UFC1 minibinder, substitution by substitution: what each side chain does at the interface

The target is ubiquitin-fold modifier-conjugating enzyme 1 (UFC1), the E2-type enzyme of the UFM1 conjugation pathway, and the binder is an 84-residue, three-helix minibinder. Nothing here was measured: the structures and the outcomes alike were computed.

Target sequence: MSSEGAVDHLPSMKYLAGPRDKVDWENRLTEEFLALINICESNKNEGKDWFTIEPTADGLKWSGKCWFYHEMKKYEFDYEFELPVSYPLTPPEILIPSLDGKTAKMYRGGAICMTDHFYPLWKKHVPKFGIIHALVLGLAPWLAAEVPDLVGKNLI
Starting binder sequence: KEDLEDVFDRLMKLKSSLPGNPNGGIFFTIFEFEYNIIKDDDDDDDDEDLIRMLESMKRYFSNFDDFDDFREVFEEFIEELRNQ

Predicted complex (target, then binder):
Amino acid sequence: MSSEGAVDHLPSMKYLAGPRDKVDWENRLTEEFLALINICESNKNEGKDWFTIEPTADGLKWSGKCWFYHEMKKYEFDYEFELPVSYPLTPPEILIPSLDGKTAKMYRGGAICMTDHFYPLWKKHVPKFGIIHALVLGLAPWLAAEVPDLVGKNLI
Amino acid sequence: KEDLEDVFDRLMKLKSSLPGNPNGGIFFTIFEFEYNIIKDDDDDDDDEDLIRMLESMKRYFSNFDDFDDFREVFEEFIEELRNQ
């Protein structure tokens, strides 16, 4: 591992295993944790944090804080998701309950509406995509698009 | 692939313009993931994937005046790919 550019060590999950797959799920969950830890540590070392995350012990329920800056102000939200039974074939549905009903880009109950790009990309790359990809390719673009609009409408 | 590496190289040279932008981590994390996904994908629709990626990045950051240089780079490459 002499260079990331030469080896491409960005997260890529190997186990096609869901919560009911026992030992293989434990291996998959370990991959998920390592990817999240590496990105969180890299972000902290560069002063570029934008989320925190933690799971329940069984790895089925996840929650954290995320934030985005607009006009030099920090907007912070609690987010959460549960892994679907078919995970990782189906990506998690990420909820931001405090914003429920405030934007058209959200389903009832606070589940964010991912961009049209996200779901085809996820499907094409099963099992390589994991929770970090749902955050980076789903949640992060949503924040970038929606926080400025919500602020402009005085809803946050 | 060479077009994608050119986009990546130009954007990484512009990365230094974002140290004072508090959203820099979000922007470059999204771009690095998208870039490596396309780079590692060997299927026949690389040009369509690259256009989709560039259009998505433009949409993600449409409200960031600080990203105008990035937007110009993306528009140049999208036009080049569409004129092949």

In the starting model, the binder's helix 2 did most of the work. F33 sat at its center, packed among the target's L10, P11, I39, I132, H133 and V136. Toward the start of that helix, N23 packed on F68 and Y69 and hydrogen-bonded to the backbone of Y69, while I26 packed on W50 and F68. Further along, I37 met L121, H125 and F129. The acidic loop after helix 2 placed D41, D43 and D45 in salt bridges with the target's K124, and on helix 3 Y60 packed on T115 and P141. Each design below was built on the parent, meaning the best design so far.

1. The first design carried N23Q, F33L and D40N. N23 and F33, both on helix 2, made the contacts described above, while D40, in the acidic loop, had no steady partner on the target. Here's what the trio did to this binder in the predictions: it lowered affinity by a wide margin, so the parent stayed. The model no longer settled on a trustworthy binding pose, so there are no new contacts to read. Leucine is smaller than phenylalanine and not aromatic, which may have left the central pocket underfilled, but the three changes can't be separated.

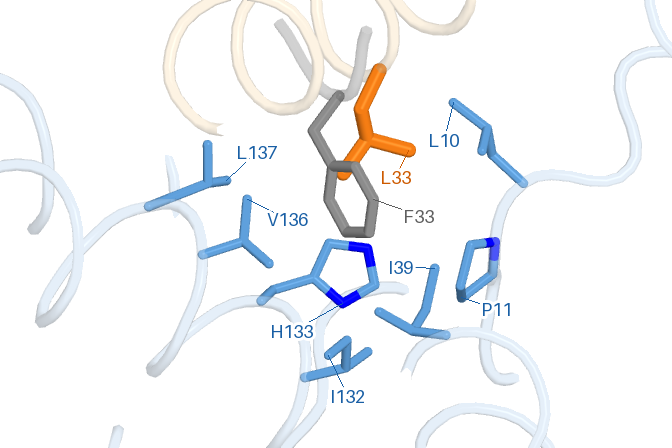
F33L laid onto the earlier design's pose, with the old side chain in gray, the new one in orange and target residues including L10, P11, I39, H133 and V136 in blue. Dashes in these pictures mark polar contacts in a single prediction; a bond that most other predictions lack is treated as absent in the text.

2. Next came T29Q, E32I and D41E. On helix 2, T29 packed on the target's V136 and E32 only grazed L10; in the loop, D41 held its salt bridge with K124. When the three were modeled together, the complex with the target was predicted to be more stable, a plain gain, and all three were carried into the new parent. Q29 kept V136 and added hydrogen bonds to N43 and W50. E41 kept the salt bridge and also reached H125, while I32 had no steady contact. The extra polar contacts from Q29 and E41 probably helped, though the shares are unknown.

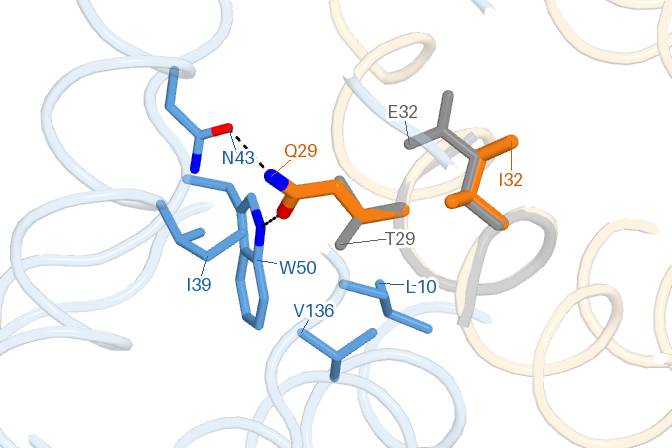
T29Q and E32I, shown with the target's L10, I39, N43, W50 and V136.

3. This design combined F8P, F33M and N63T. F8, on helix 1, packed on the target's S3; F33 filled the central pocket, now touching L137 as well; N63, in the loop after helix 3, packed on P148. Predicted affinity for the target following these substitutions, with the parent as reference, decreased sharply, and none was kept. The binder could not be placed with any confidence. Proline tends to disrupt helices, and methionine lacks the aromatic ring of phenylalanine; either could have contributed.

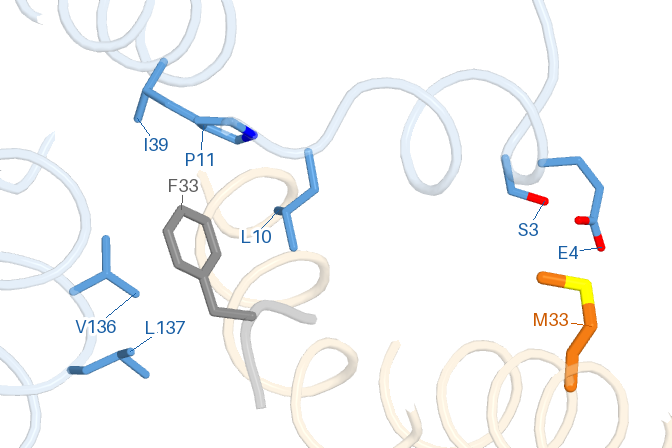
F33M laid onto the earlier design's pose, with target residues including L10, P11, I39, V136 and L137.

4. Here the substitutions were F8N, Q29S and E41Q. F8 packed on S3, Q29 hydrogen-bonded to N43 and W50 while packing on V136, and E41 paired with K124 and H125. Computationally, the binder carrying all three bound unfavorably compared with the parent, a plain loss, and the parent stood. S29 kept V136 but lost both hydrogen bonds. Q41 still hydrogen-bonded to K124 and H125, but without a salt bridge, and N8 made only glancing contact with E4, G5 and V7. Serine's short side chain and glutamine's missing charge are both plausible reasons.

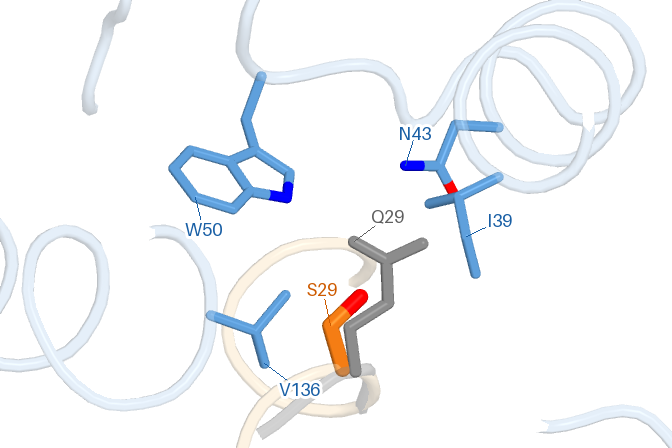
Q29S, shown with the target's I39, N43, W50 and V136.

5. Q29L, N36G and Y60Q were tried together. Q29 had its hydrogen bonds to N43 and W50, N36 (helix 2) packed on the target's L10, and Y60 (helix 3) packed on T115 and P141. Against the parent, this variant lost heavily on predicted affinity and was dropped. No dependable pose came out of the model. Leucine cannot hydrogen-bond through its side chain, and glutamine gives up tyrosine's ring, so two sets of contacts were at risk at once.

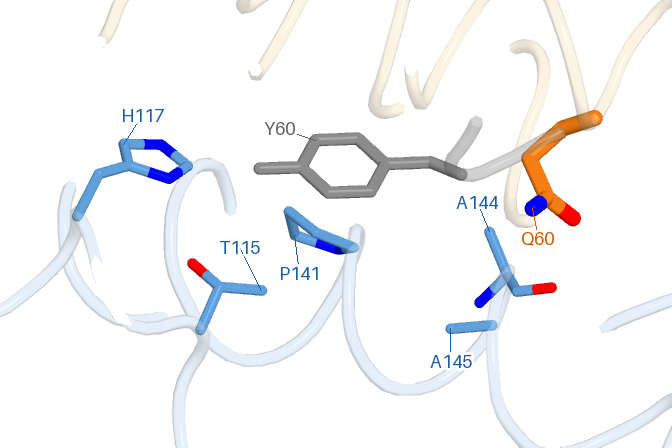
Y60Q laid onto the earlier design's pose, with the target's T115, H117, P141, A144 and A145.

6. The next design had N23M, F33I and F61M. N23 packed on F68 and Y69 and bonded to the Y69 backbone, F33 sat in the central pocket, and F61, on helix 3, packed on F68 and A144. Here's what the set did to this binder: it was predicted to lower affinity by a large amount, leaving the parent in place. Again, the interface could not be modeled reliably. Methionine can't replace asparagine's side-chain hydrogen bond, and isoleucine has no ring to offer the pocket, but the blame can't be divided.

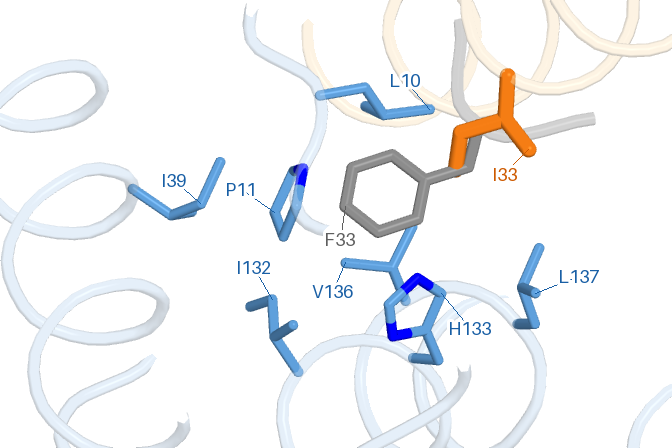
F33I laid onto the earlier design's pose, with target residues including L10, P11, I39, I132, H133 and V136.

7. P22W, E41Q and Y60S followed. P22, at the start of helix 2, packed on the target's Y69; E41 paired with K124 and H125; Y60 packed on T115 and P141. When these were modeled, the complex was predicted to be strongly destabilized, and the parent was retained. The prediction offered no pose worth interpreting. Serine is far smaller than tyrosine and may have left the helix 3 contact empty, although the bulky tryptophan and the lost charge at 41 are equally open to suspicion.

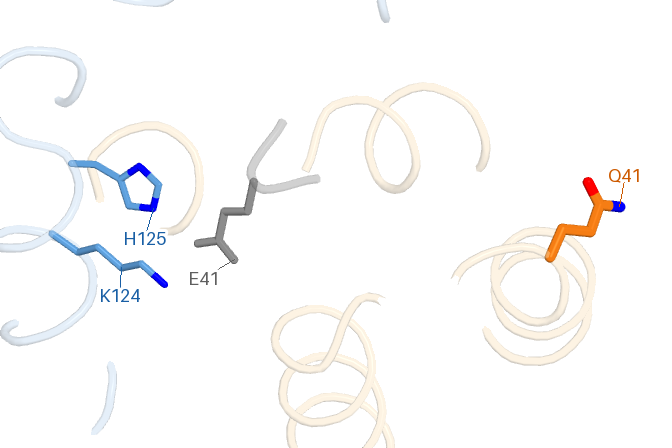
E41Q laid onto the earlier design's pose, with the target's K124 and H125.

8. This one carried M12Y, F33V and I37F. M12, on helix 1, had no steady contact with the target; F33 held the central pocket; I37, near the end of helix 2, packed on L121, H125 and F129. Predicted affinity following these substitutions, relative to the parent, fell far, so nothing was carried forward. The binding mode was too uncertain to assign contacts. Valine is much smaller than phenylalanine, which may have cost packing in the pocket, while the effect of the larger ring at 37 can't be read separately.

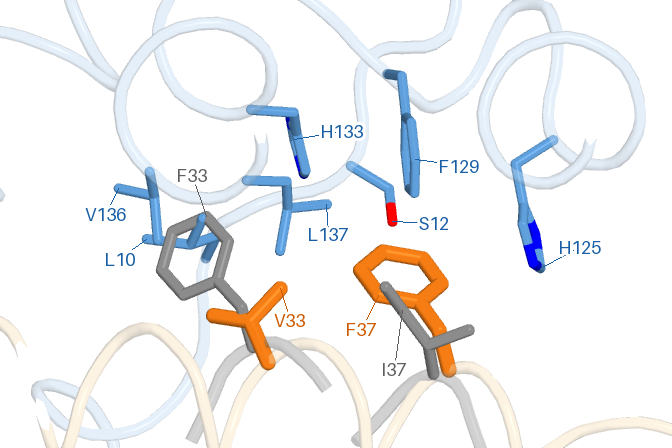
F33V and I37F, shown with target residues including L10, H125, F129, H133 and V136.

9. K15L, I26E and F64M were combined next. K15, on helix 1, made slight contact with the target's E46; I26, on helix 2, packed on W50, F68 and A140; F64, in the loop after helix 3, had no steady contact. Computationally, the binder carrying them bound much less favorably than the parent, which remained. No pose could be trusted. I26E is the likeliest problem, since it puts a negative charge where the target presents greasy and aromatic side chains.

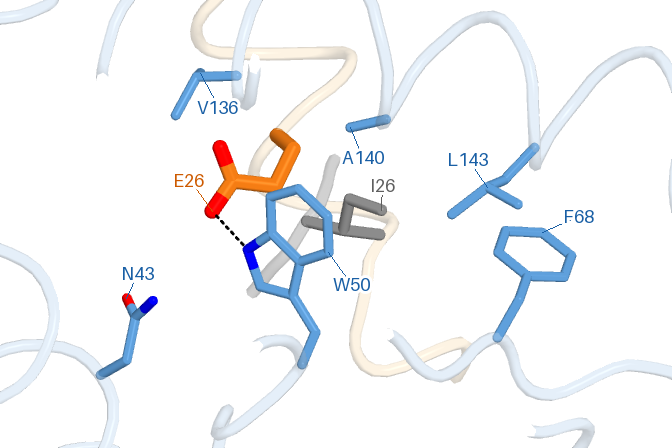
I26E, shown with target residues including W50, F68, V136 and A140.

10. Only two substitutions here: F8I and E41M. F8 packed on S3, and E41 had its salt bridge with K124 plus its contacts with H125. Against the parent, the variant lost on predicted affinity, a plain loss, and was set aside. Neither new residue held a steady contact. F27 picked up packing on F68 and A144, but I37 lost H125. Methionine is uncharged and can't pair with K124, which probably hurt.

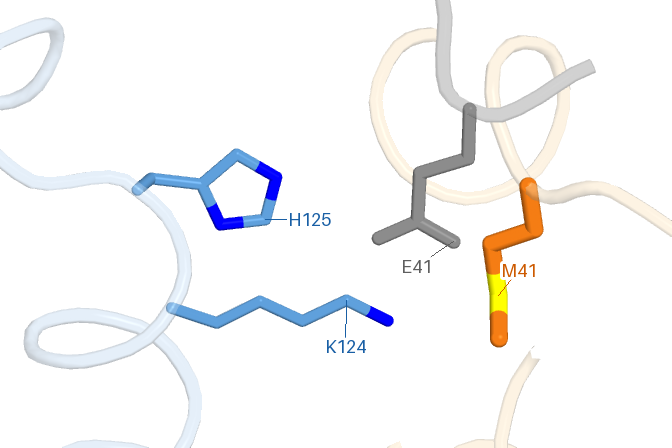
E41M, shown with the target's K124 and H125.

11. G25H, F33W and E34T all fell on helix 2. G25 just brushed the target's K48, F33 filled the central pocket, and E34 hydrogen-bonded to H117 and packed on L137. Here's what they did to this binder: predicted affinity rose, a plain gain, and all three joined the parent. W33 kept most of the pocket, though not I39, and gained H9, including a hydrogen bond to its backbone. H25 hydrogen-bonded to N43 and packed on K48, while T34 touched nothing steadily. The binder also shifted its pose. Tryptophan's larger aromatic surface and its ability to hydrogen-bond may explain part of the gain.

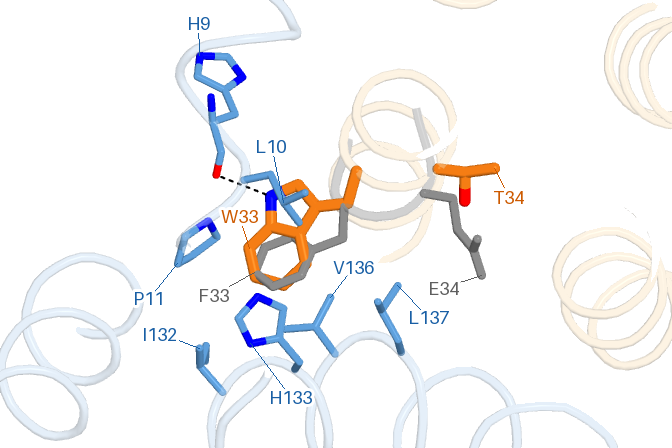
F33W and E34T, shown with the target's H9, L10, P11, I132, H133, V136 and L137.

12. On the updated parent, I30A was paired with Y60K. I30, on helix 2, packed on V136 and P141, and Y60 now packed on F68. When modeled, the pair was predicted to destabilize the complex severely, so neither was kept. A30 made only marginal contact with V136 and L137, K60 moved to A144 and A145, and W33 lost L137. Q29 regained N43 and W50, which evidently didn't compensate. Trading an aromatic ring for a charged chain at 60 is a reasonable suspect.

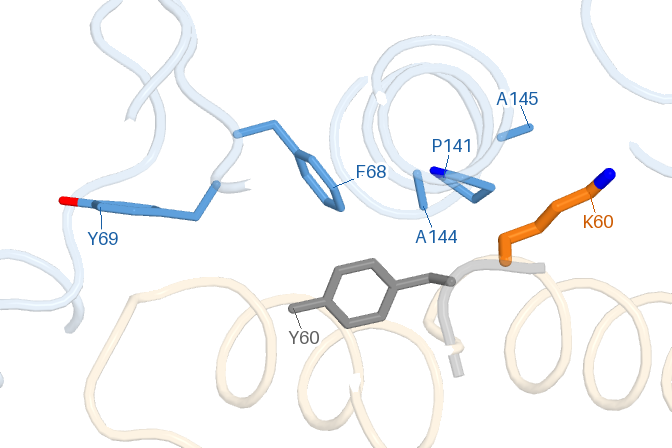
Y60K, shown with the target's F68, Y69, P141, A144 and A145.

13. I32K, T34Y and Y60K came next. I32, on helix 2, packed on the target's A6, T34 had no steady contact, and Y60 packed on F68. Predicted affinity for the target, with the parent as reference, decreased greatly, and the parent was unchanged. The model could not commit to a pose. Lysine at 32 would set a charge against a small nonpolar residue, and lysine at 60 again removed the ring.

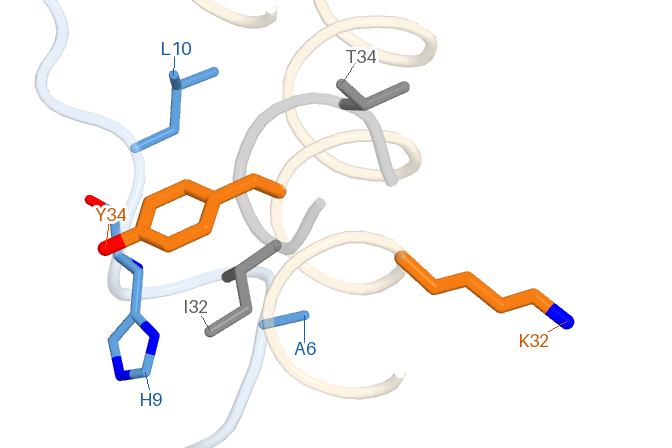
T34Y and I32K laid onto the earlier design's pose, with the target's A6, H9 and L10.

14. I30A returned, this time with N36G. I30 packed on V136 and P141; N36 hydrogen-bonded to the backbone of V7 and packed on L10. Computationally, the binder carrying both bound favorably compared with the parent, a plain gain, and both were carried forward. The local contacts thinned out: A30 and G36 made only light touches. On helix 1, however, E5 gained a hydrogen bond and packing with S3, and F8 packed there too. Smaller side chains may have let the helices sit closer, but the contacts don't really settle it.

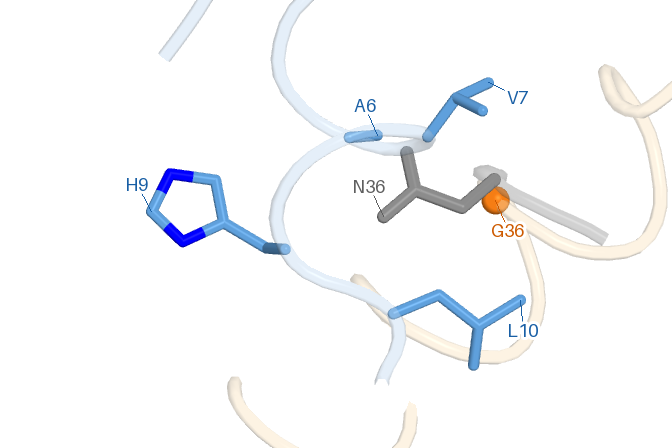
N36G, shown with the target's A6, V7, H9 and L10.

15. F8L, L50H and R52K were tested on that parent. F8 packed on S3; on helix 3, L50 packed on L121, and R52 packed on D116 and hydrogen-bonded to its backbone. Against the parent, the variant lost by a wide margin on predicted affinity and was discarded. L8 and H50 kept their partners, but K52 only skimmed D116 and H117, and W33 lost its hydrogen bond to H9. Lysine kept the charge of arginine but not its hydrogen bond here, which may be part of the loss.

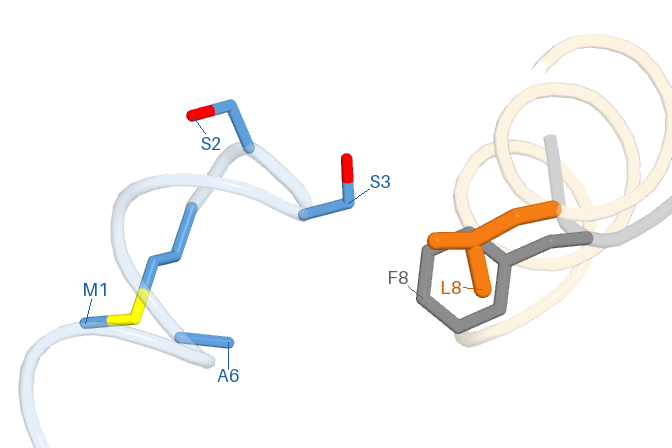
F8L, shown with the target's M1, S2, S3 and A6.

16. The last design had D9Y, W33I and M53V. D9, on helix 1, had slight contact with S3; W33 filled the central pocket and bonded to the H9 backbone; M53, on helix 3, packed on H117, F118, L121 and L137. Here's what they did to this binder: predicted affinity dropped steeply, and the parent held. I33 kept only V136, V53 kept only H117, and E5 and F8 lost S3, while Y9 packed on E4. Both smaller side chains gave up nonpolar contact, the likely reason.

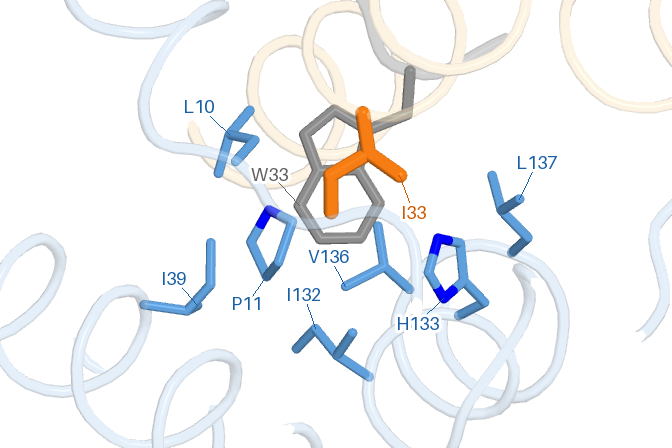
W33I, shown with target residues including L10, P11, I39, H133, V136 and L137.

The overall best was therefore the design from paragraph 14, carrying G25H, T29Q, I30A, E32I, F33W, E34T, N36G and D41E. It was predicted to bind far better than the starting design, with a confidently modeled interface.

Final binder sequence: KEDLEDVFDRLMKLKSSLPGNPNGHIFFQAFIWTYGIIKDEDDDDDDEDLIRMLESMKRYFSNFDDFDDFREVFEEFIEELRNQ

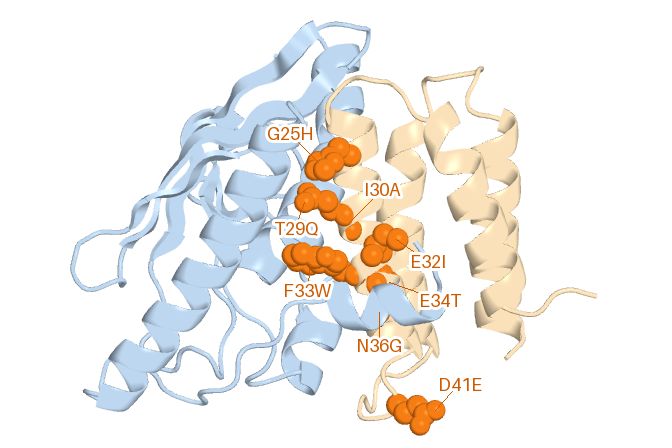
The whole final complex, with the target in pale blue, the binder in pale orange and the side chains that differ from the start as orange spheres.

What does this target want from a binder? The predictions favor a large aromatic residue at binder position 33, facing L10, P11, I132, H133 and V136. Tryptophan appeared in a gain, while leucine, methionine, isoleucine and valine all appeared in large losses, though always alongside other changes. At 29, they favor glutamine, which can reach N43 and W50; serine and leucine both came with losses. Histidine at 25 adds another polar contact with N43. Position 26 is best kept nonpolar against W50, and N23 is best left alone, given its contacts with F68 and Y69.

On helix 3, keep tyrosine at 60: glutamine, serine and lysine all coincided with large losses, never in isolation. M53 and R52 also look worth keeping, on thinner evidence. The loop should stay acidic to face the target's lysines. In the final model D46 pairs with K124, and D40 and D43 with K128. E41 no longer shows a steady contact there, but neutral replacements at 41 never accompanied a gain.

Small residues at 30 and 36 are tolerated in the right company, since each appeared in both a gain and a large loss. Above all, the predictions advise against shrinking the central aromatic, placing charge against the nonpolar surface, or neutralizing the acidic loop.